# Side-chain preferences of a minibinder against the Jg15713 protein

The binder covered a mostly helical surface of the Jg15713 protein from Ditrysia, where leucines, a proline and aromatic rings lay among polar and charged residues. Every structure and binding effect described here was a computational prediction, not a measurement.

Target sequence: MESDAVETKQVADLAAISVQSRLLPFWRQVPRAWFVQFEAVVDPLKTSDDQKFRYVLQKLEPSDLQHVTDLLYDTPATDKYATIKRRPIKGGV

Starting binder, 77 residues: MSALELFQILLKRLQEKLRKVKQDKKGSKKEKKAKIEEIEAMIDIVKQQIVKYYRYQYYNNNKQGKKKEKKKKKKNQ

The predicted pose of the binder on its target:
């Protein structure tokens, strides 16, 4: 009984650790390539829109994050990942 | 304004927003709970970015080669 609950929690924890280990820092010079790699990691895991948005925010350098702080304060209700993906985070995308 | 200063201001504003949402008795309890969870997630991200900022500054100021395995004994004589 409790073994199923524990295994489910452990699987979720291991998946989170695995995703973090495979996510690379944002590539300011080639952001399109970074998003391709990012999606290859997160899409097979059925990662939600909200979680993809949070991953992108976490992988940005602080110097890039400062350009999207409006999204942190007033987070869009829908399409969060698409919204941040379209932003010119470095001004070159 | 530095990125650190901006994040500290943002953190305080998010914390204030969280307090106001928690104190607001209007609206659906489901919507309130979802908004609280979202604000808390954004606070956590900002805190992580502040830590990352300090970590990068520390590494840039103090770090030497990245290979720890090469650090042993090669004392410049």
């Amino acid at each position: 009984m409790e073994s199923d609950a524990v295994e489910t929690k452990q699987v979720a924890d291991l998946a989170a650790i695995s995703v973090q280990s495979r996510l690379l820092p944002f590539w300011r010079q080639v952001p399109r390539a970074w998003f391709v790699q990012f999606e290859a990691v997160v899409d097979p895991l059925k990662t939600s829109d909200d979680q993809k948005f949070r991953y992108v925010l976490q992988k940005l350098e602080p110097s890039d994050l400062q350009h999207v702080t409006d999204l942190l304060y007033d987070t869009p209700a829908t399409d969060k990942y698409a919204t941040i993906k379209r932003r010119p985070i470095k001004g070159g995308v | 304004m530095s990125a650190l200063e901006l994040f500290q201001i943002l953190l305080k504003r998010l914390q204030e927003k969280l307090r106001k949402v928690k104190q607001d008795k209007k609206g659906s309890k489901k919507e309130k709970k979802a908004k609280i969870e979202e604000i808390e997630a954004m606070i956590d991200i900002v805190k992580q970015q502040i830590v990352k900022y300090y970590r990068y500054q520390y590494y840039n100021n103090n770090k030497q080669g990245k290979k720890k395995e090469k650090k042993k004994k090669k004392k410049n004589q």

The binder's first helix lay along the target from Pro62 to Asp74. Its second helix crossed target Phe53, Arg54, Leu57 and Leu72 and reached the loop containing Leu60. Each mutant was made from, and compared with, the best binder so far, called the working design. All edited positions belong to the binder.

## The second helix and its neighbours

The first mutant changed leucine 14 to asparagine and lysine 52 to valine. Leu14 had rested on target Tyr73, while Lys52 had touched target Pro62 and hydrogen-bonded to the backbone of Gln58 and Leu60. With these edits, the binder was predicted to bind far less readily, and no reliable complex emerged. Asparagine is less hydrophobic than leucine and valine's side chain cannot form hydrogen bonds, so either edit could have been responsible.

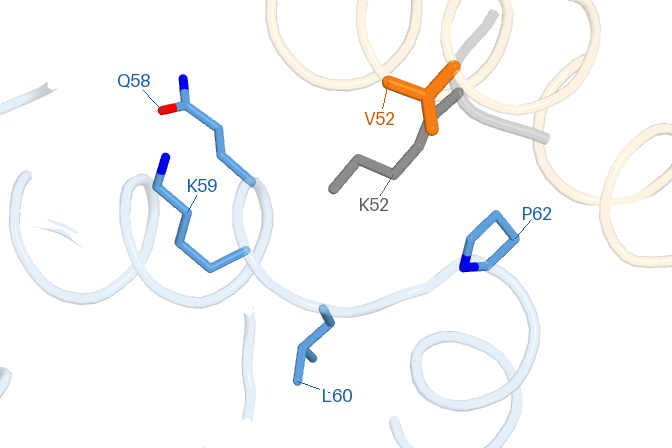
Lysine 52 to valine near target Gln58, Leu60 and Pro62, with the old side chain gray, the new one orange and target residues blue. These views use one predicted model apiece and draw its polar contacts as dashes; the discussion ignores those that don't recur across predictions.

The next mutant combined isoleucine 45 to glutamate with glutamine 49 to isoleucine. Ile45 had packed against target Arg54, Leu57 and Leu72; Gln49 had met target Leu65 and bonded to the backbone of Leu57 and Leu60. Once these edits were made, the modelled interaction was severely undermined. The binder could not be placed with confidence. A charge among leucines was a plausible cause, although the edits were not separated.

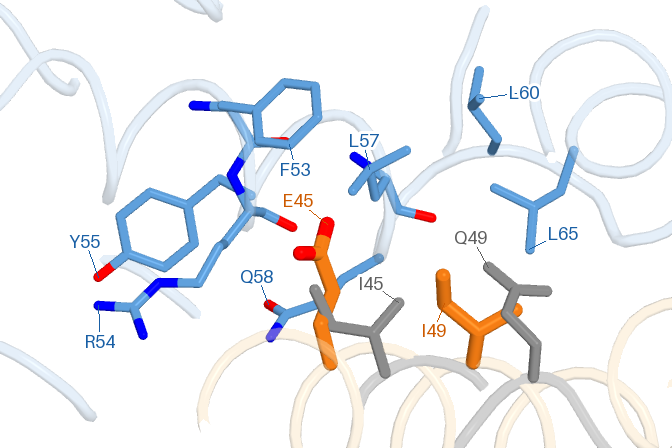
Isoleucine 45 to glutamate and glutamine 49 to isoleucine, overlaid on the earlier pose near target Arg54, Leu57 and Leu65.

Isoleucine 45 to tryptophan was paired with lysine 52 to alanine, again altering the contacts with target Leu57 and the Leu60 loop. Following these edits, the target was expected to be bound far worse than by the working design. The pose was again uncertain. Tryptophan may have been too bulky, or alanine too short to reach the target backbone.

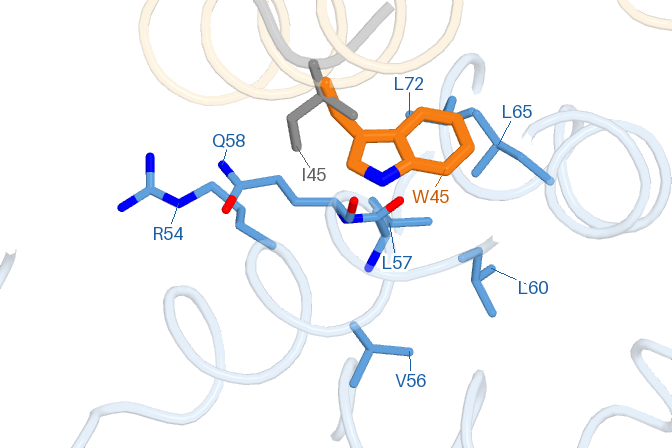
Isoleucine 45 to tryptophan, overlaid on the earlier pose near target Arg54, Leu57 and Leu72.

Glutamine 49 to glycine, made alone, removed the side chain that had touched target Leu65 and bonded to the nearby backbone. In this mutant, the binder's predicted hold was stronger, and it became the working design. Gly49 only grazed target Pro62 and Leu65. Binder Ile45 shifted from target Arg54 and Leu72 to Leu65, and binder Ala3 reached target Gln66. The space freed may have let the helices settle more comfortably, outweighing the lost hydrogen bonds.

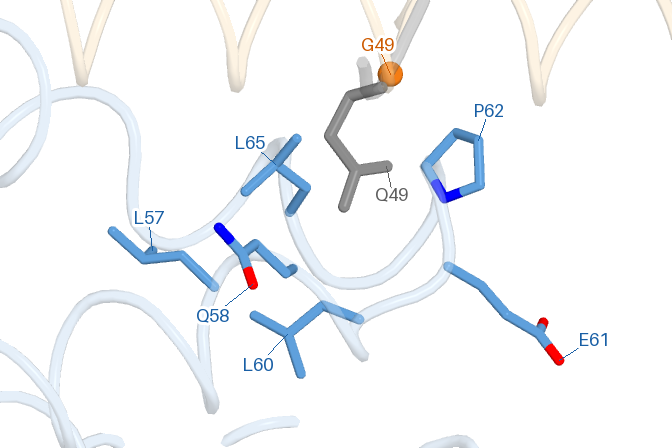
Glutamine 49 to glycine near target Leu57, Leu60, Pro62 and Leu65.

## Around target Pro62

Alanine 3 to glutamine was combined with lysine 52 to alanine. Ala3 had contacted target Gln66, and Lys52 target Pro62 and the Gln58 backbone. Against the working design, the pair was predicted to make a poorer binder. Gln3 lay against Pro62, which Ala52 scarcely reached. Losing lysine's hydrogen bond may have contributed.

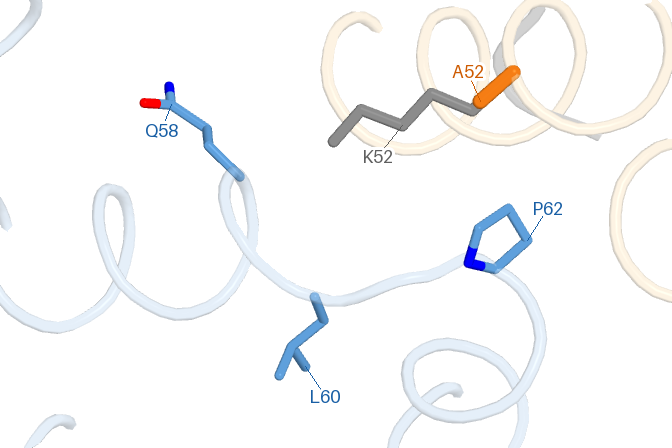
Lysine 52 to alanine near target Gln58, Leu60 and Pro62.

Glycine 49 to histidine placed a ring where there had been only slight contact with target Pro62 and Leu65. The binder was now predicted to bind less readily. His49 bonded to the target backbone at Leu57 and Leu60 and packed against Gln58, Pro62 and Leu65. However, binder Ile45 left target Leu65 for Arg54, and binder Lys52 lost target Pro62, suggesting that bulk here displaced useful packing.

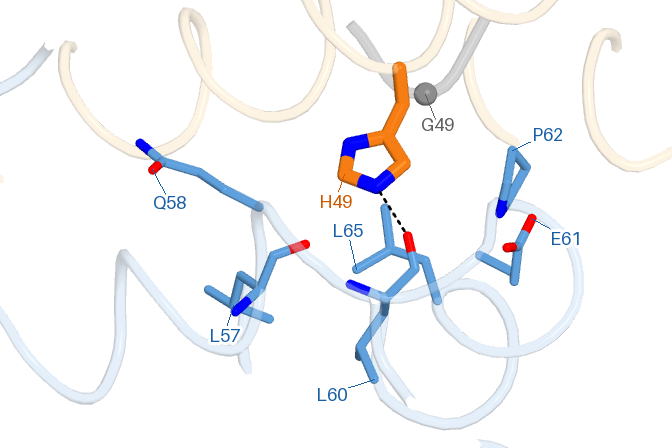
Glycine 49 to histidine near target Leu57, Leu60, Pro62 and Leu65.

Lysine 52 to arginine kept the positive charge beside target Gln58 and Pro62. Once this edit was made, the computed interaction weakened. Arg52 bonded to the backbone of both Gln58 and Leu60 but did not pack against Pro62. Binder Ala3 and Ile45 also lost target Gln66 and Leu65, respectively. In this setting, the added bond apparently did not repay the lost packing.

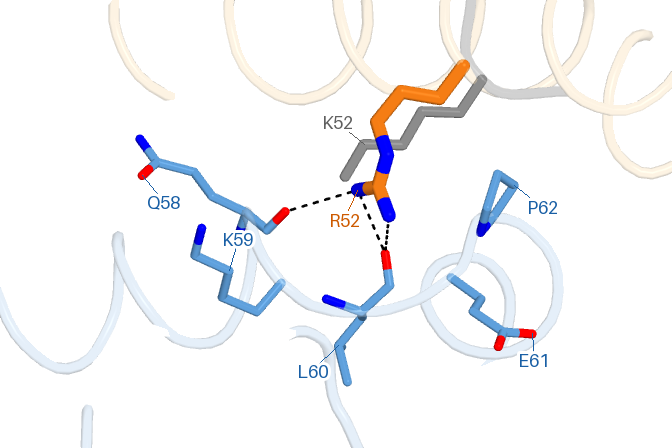
Lysine 52 to arginine near target Gln58, Leu60 and Pro62.

Alanine 3 to glycine and alanine 41 to leucine altered residues that had touched target Gln66 and Arg54, respectively. Following these edits, the target was expected to be bound less well. Gly3 hardly met Gln66, while Leu41 stayed against Arg54. Binder Tyr53 gained a hydrogen bond to target Gln66, and binder Lys52 lost its bond to the target's Gln58 backbone. Either that loss or glycine's flexibility could have mattered.

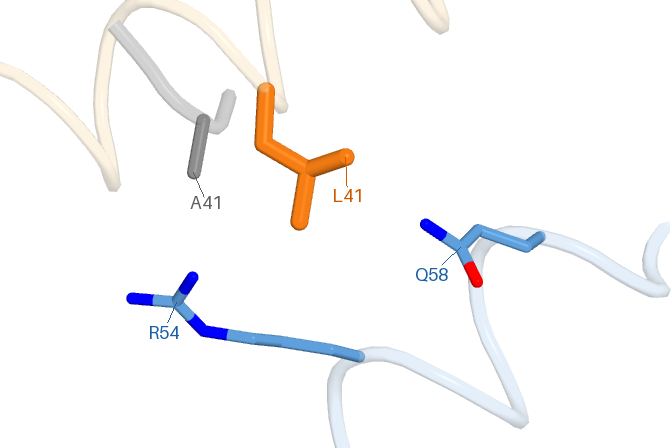
Alanine 41 to leucine near target Arg54 and Gln58.

## The first helix and the edges of the site

Alanine 3 to valine, beside target Gln66, was made with lysine 20 to arginine, at a position without lasting target contact. In this mutant, the modelled hold was stronger, and both edits entered the working design. Val3 packed against target Pro62, and Arg20 brushed target Tyr73. Valine plausibly suited the nonpolar proline ring, but neither edit was tested alone.

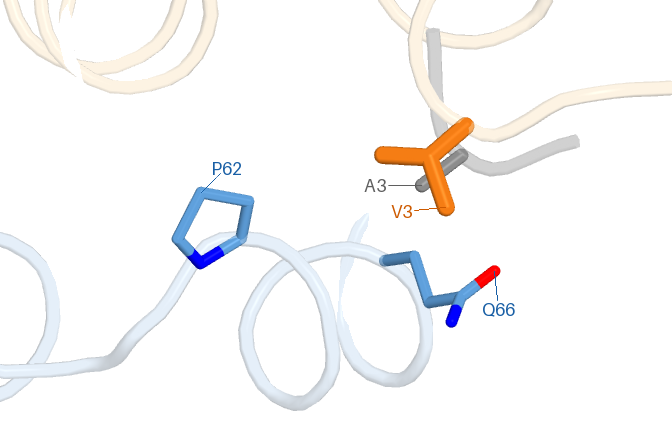
Alanine 3 to valine near target Pro62 and Gln66.

The next mutant changed arginine 13 to glutamine and tyrosine 56 to tryptophan. Arg13 had lain on target Tyr73; Tyr56 had packed against target Glu61 and Pro62, hydrogen-bonding to the former. Predicted binding was about equal to that of the working design, which was retained. Gln13 still covered Tyr73, but Trp56 made no persistent contact, and binder Lys17 lost its salt bridge to target Asp74. These peripheral contacts may therefore have contributed little.

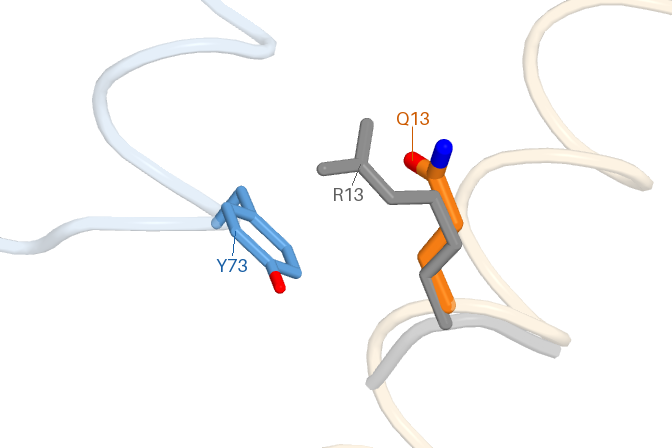
Arginine 13 to glutamine beside target Tyr73.

Phenylalanine 7 to leucine was paired with lysine 52 to arginine. Phe7 had spanned target Pro62, Leu65 and Gln66, while Lys52 had met target Pro62 and the backbone of Gln58 and Leu60. The binder was now predicted to bind more readily, and both edits were carried forward.

Leu7 packed against Leu65 alone, and Arg52 bonded to the Leu60 backbone while keeping contact with Pro62. Binder Val46 gained target Leu72, and binder Val3 moved from target Pro62 to Ser63. Binder Ala41 and Ile45 loosened from target Arg54 and Leu65, respectively. Since arginine alone had been unfavorable earlier, the smaller Leu7 may have allowed a better fit, although the intervening edits prevented a clean attribution.

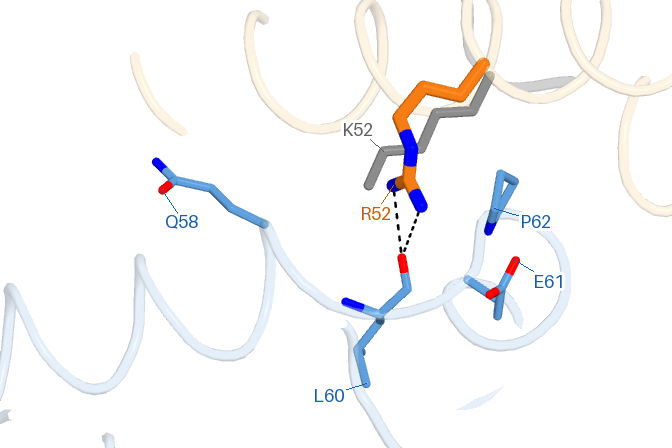
Lysine 52 to arginine near target Gln58, Leu60, Glu61 and Pro62.

## The interface core and the binder's tail

Glycine 49 to histidine was combined with arginine 55 to isoleucine. Gly49 had lightly touched target Pro62 and Leu65, and Arg55 had no regular partner on the target. Once these edits were made, the predicted interaction weakened. His49 packed against both residues and bonded to the target's Leu57 backbone, while Ile55 remained unengaged. Binder Tyr56 lost target Pro62, consistent with crowding by histidine.

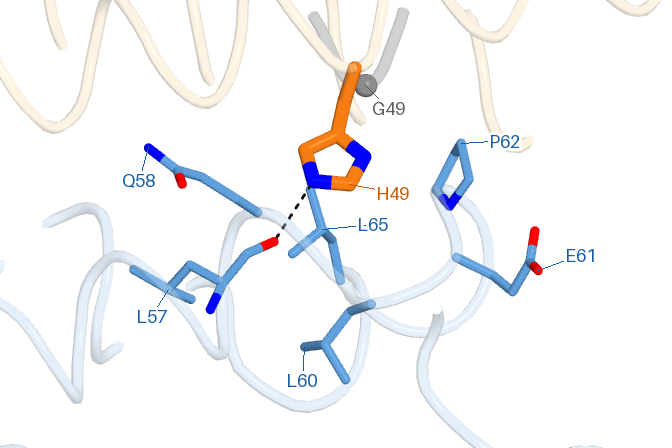
Glycine 49 to histidine near target Leu57, Pro62 and Leu65.

Alanine 41 to leucine accompanied methionine 42 to arginine. Ala41 had skimmed target Arg54, whereas Met42 had packed against target Phe53, Leu57 and Leu72. Following these edits, the target was expected to be bound far worse. Leu41 rested on Arg54. Arg42 kept Phe53 and Leu72, formed a salt bridge with target Asp50 and bonded to Thr75, but it left Leu57 and approached the like charge of Lys80. Binder Val46 also lost target Leu72. Charge in this hydrophobic patch was the likelier cause, though Leu41 may have contributed.

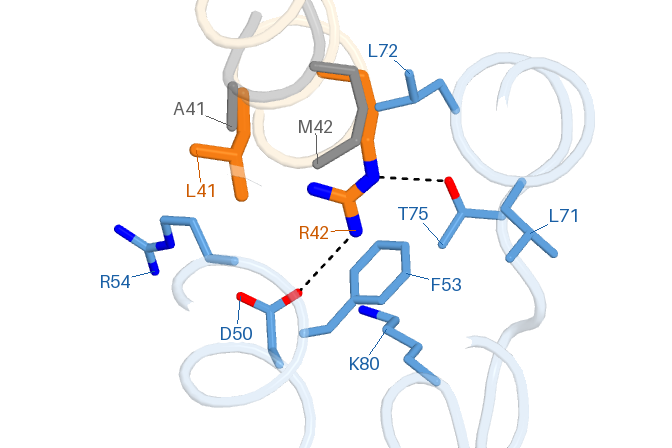
Alanine 41 to leucine and methionine 42 to arginine near target Asp50, Phe53, Arg54, Leu72 and Lys80.

Lysine 71 to leucine and lysine 74 to glutamate altered tail residues that had made no sustained target contact. In this mutant, the computed hold was essentially unchanged, and the edits were not kept. Neither new side chain engaged the target, which probably explained the indifference.

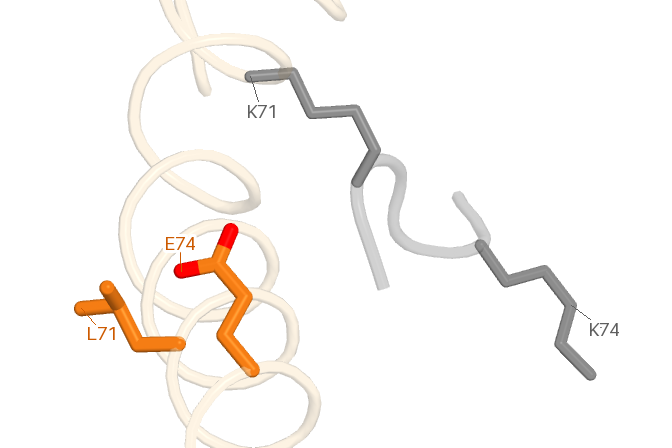
Lysine 71 to leucine and lysine 74 to glutamate, with the old binder overlaid on the new pose and no target residue near enough to draw.

Leucine 6 to asparagine was made with glycine 49 to histidine. Leu6 had covered target Gln66 and Thr69, and Gly49 had just reached target Pro62 and Leu65. Against the working design, this was predicted to be a poorer binder. Asn6 hydrogen-bonded to Gln66 but lost Thr69, and His49 again met Pro62, Leu65 and the Leu57 backbone. Binder Leu10 lost target Tyr73, and binder Arg52 and Tyr56 lost target Pro62. Either edit could have loosened the packing.

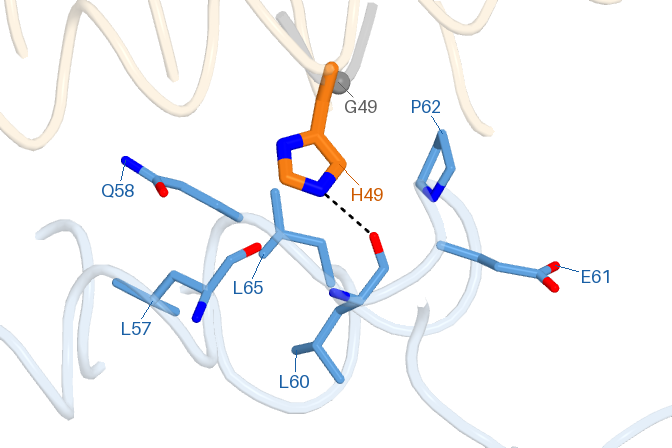
Glycine 49 to histidine near target Leu57, Leu60 and Leu65.

Glycine 49 to histidine was then made alone, replacing the same faint contacts with target Pro62 and Leu65. The binder was predicted to bind less readily. His49 packed against both and bonded to the target's Leu57 backbone, but binder Leu10 lost target Tyr73 and binder Tyr53 lost target Pro62. Histidine thus sufficed to lower predicted binding, probably by disturbing the fit of both helices.

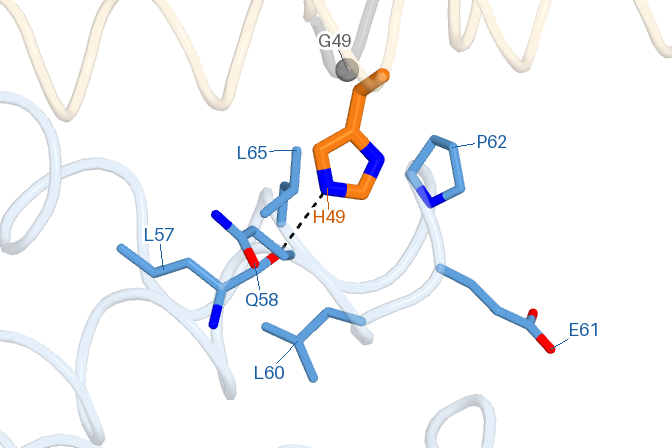
Glycine 49 to histidine near target Gln58, Pro62 and Leu65.

## The interface as a whole

The best design carried alanine 3 to valine, phenylalanine 7 to leucine, lysine 20 to arginine, glutamine 49 to glycine and lysine 52 to arginine. It was predicted to bind far better than the starting binder, with a confidently modelled interface.

Final sequence: MSVLELLQILLKRLQEKLRRVKQDKKGSKKEKKAKIEEIEAMIDIVKQGIVRYYRYQYYNNNKQGKKKEKKKKKKNQ

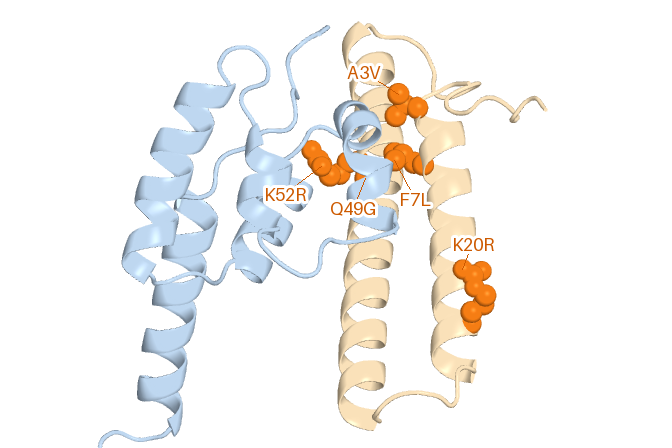
The final complex, with the target pale blue, the binder pale orange and side chains differing from the start as orange spheres.

The predictions favored a hydrophobic core, with binder Met42, Ile45 and Val46 covering target Phe53, Leu57 and Leu72, and binder Leu6, Leu7, Leu10 and Leu14 lying along target Leu65, Thr69 and Tyr73. At binder position 52 they favored a long hydrogen-bond donor that reached the target's Leu60 backbone while packing against Pro62. Valine at position 3 and arginine at position 20 were favored as a pair. Salt bridges from binder Lys17, Glu37 and Glu38 to target Asp74, Arg54 and Lys80, respectively, lined the rim, though their individual value was not established.

The clearest preference was for minimal bulk at binder position 49, where glycine outperformed glutamine and histidine despite their hydrogen bonds. On the weaker evidence of paired edits, the predictions argued against charge at positions 42 and 45, a large ring at 45, asparagine at 6 or 14, and short side chains at 52. Overall, they favored well-fitted nonpolar packing over polar contacts gained at its expense.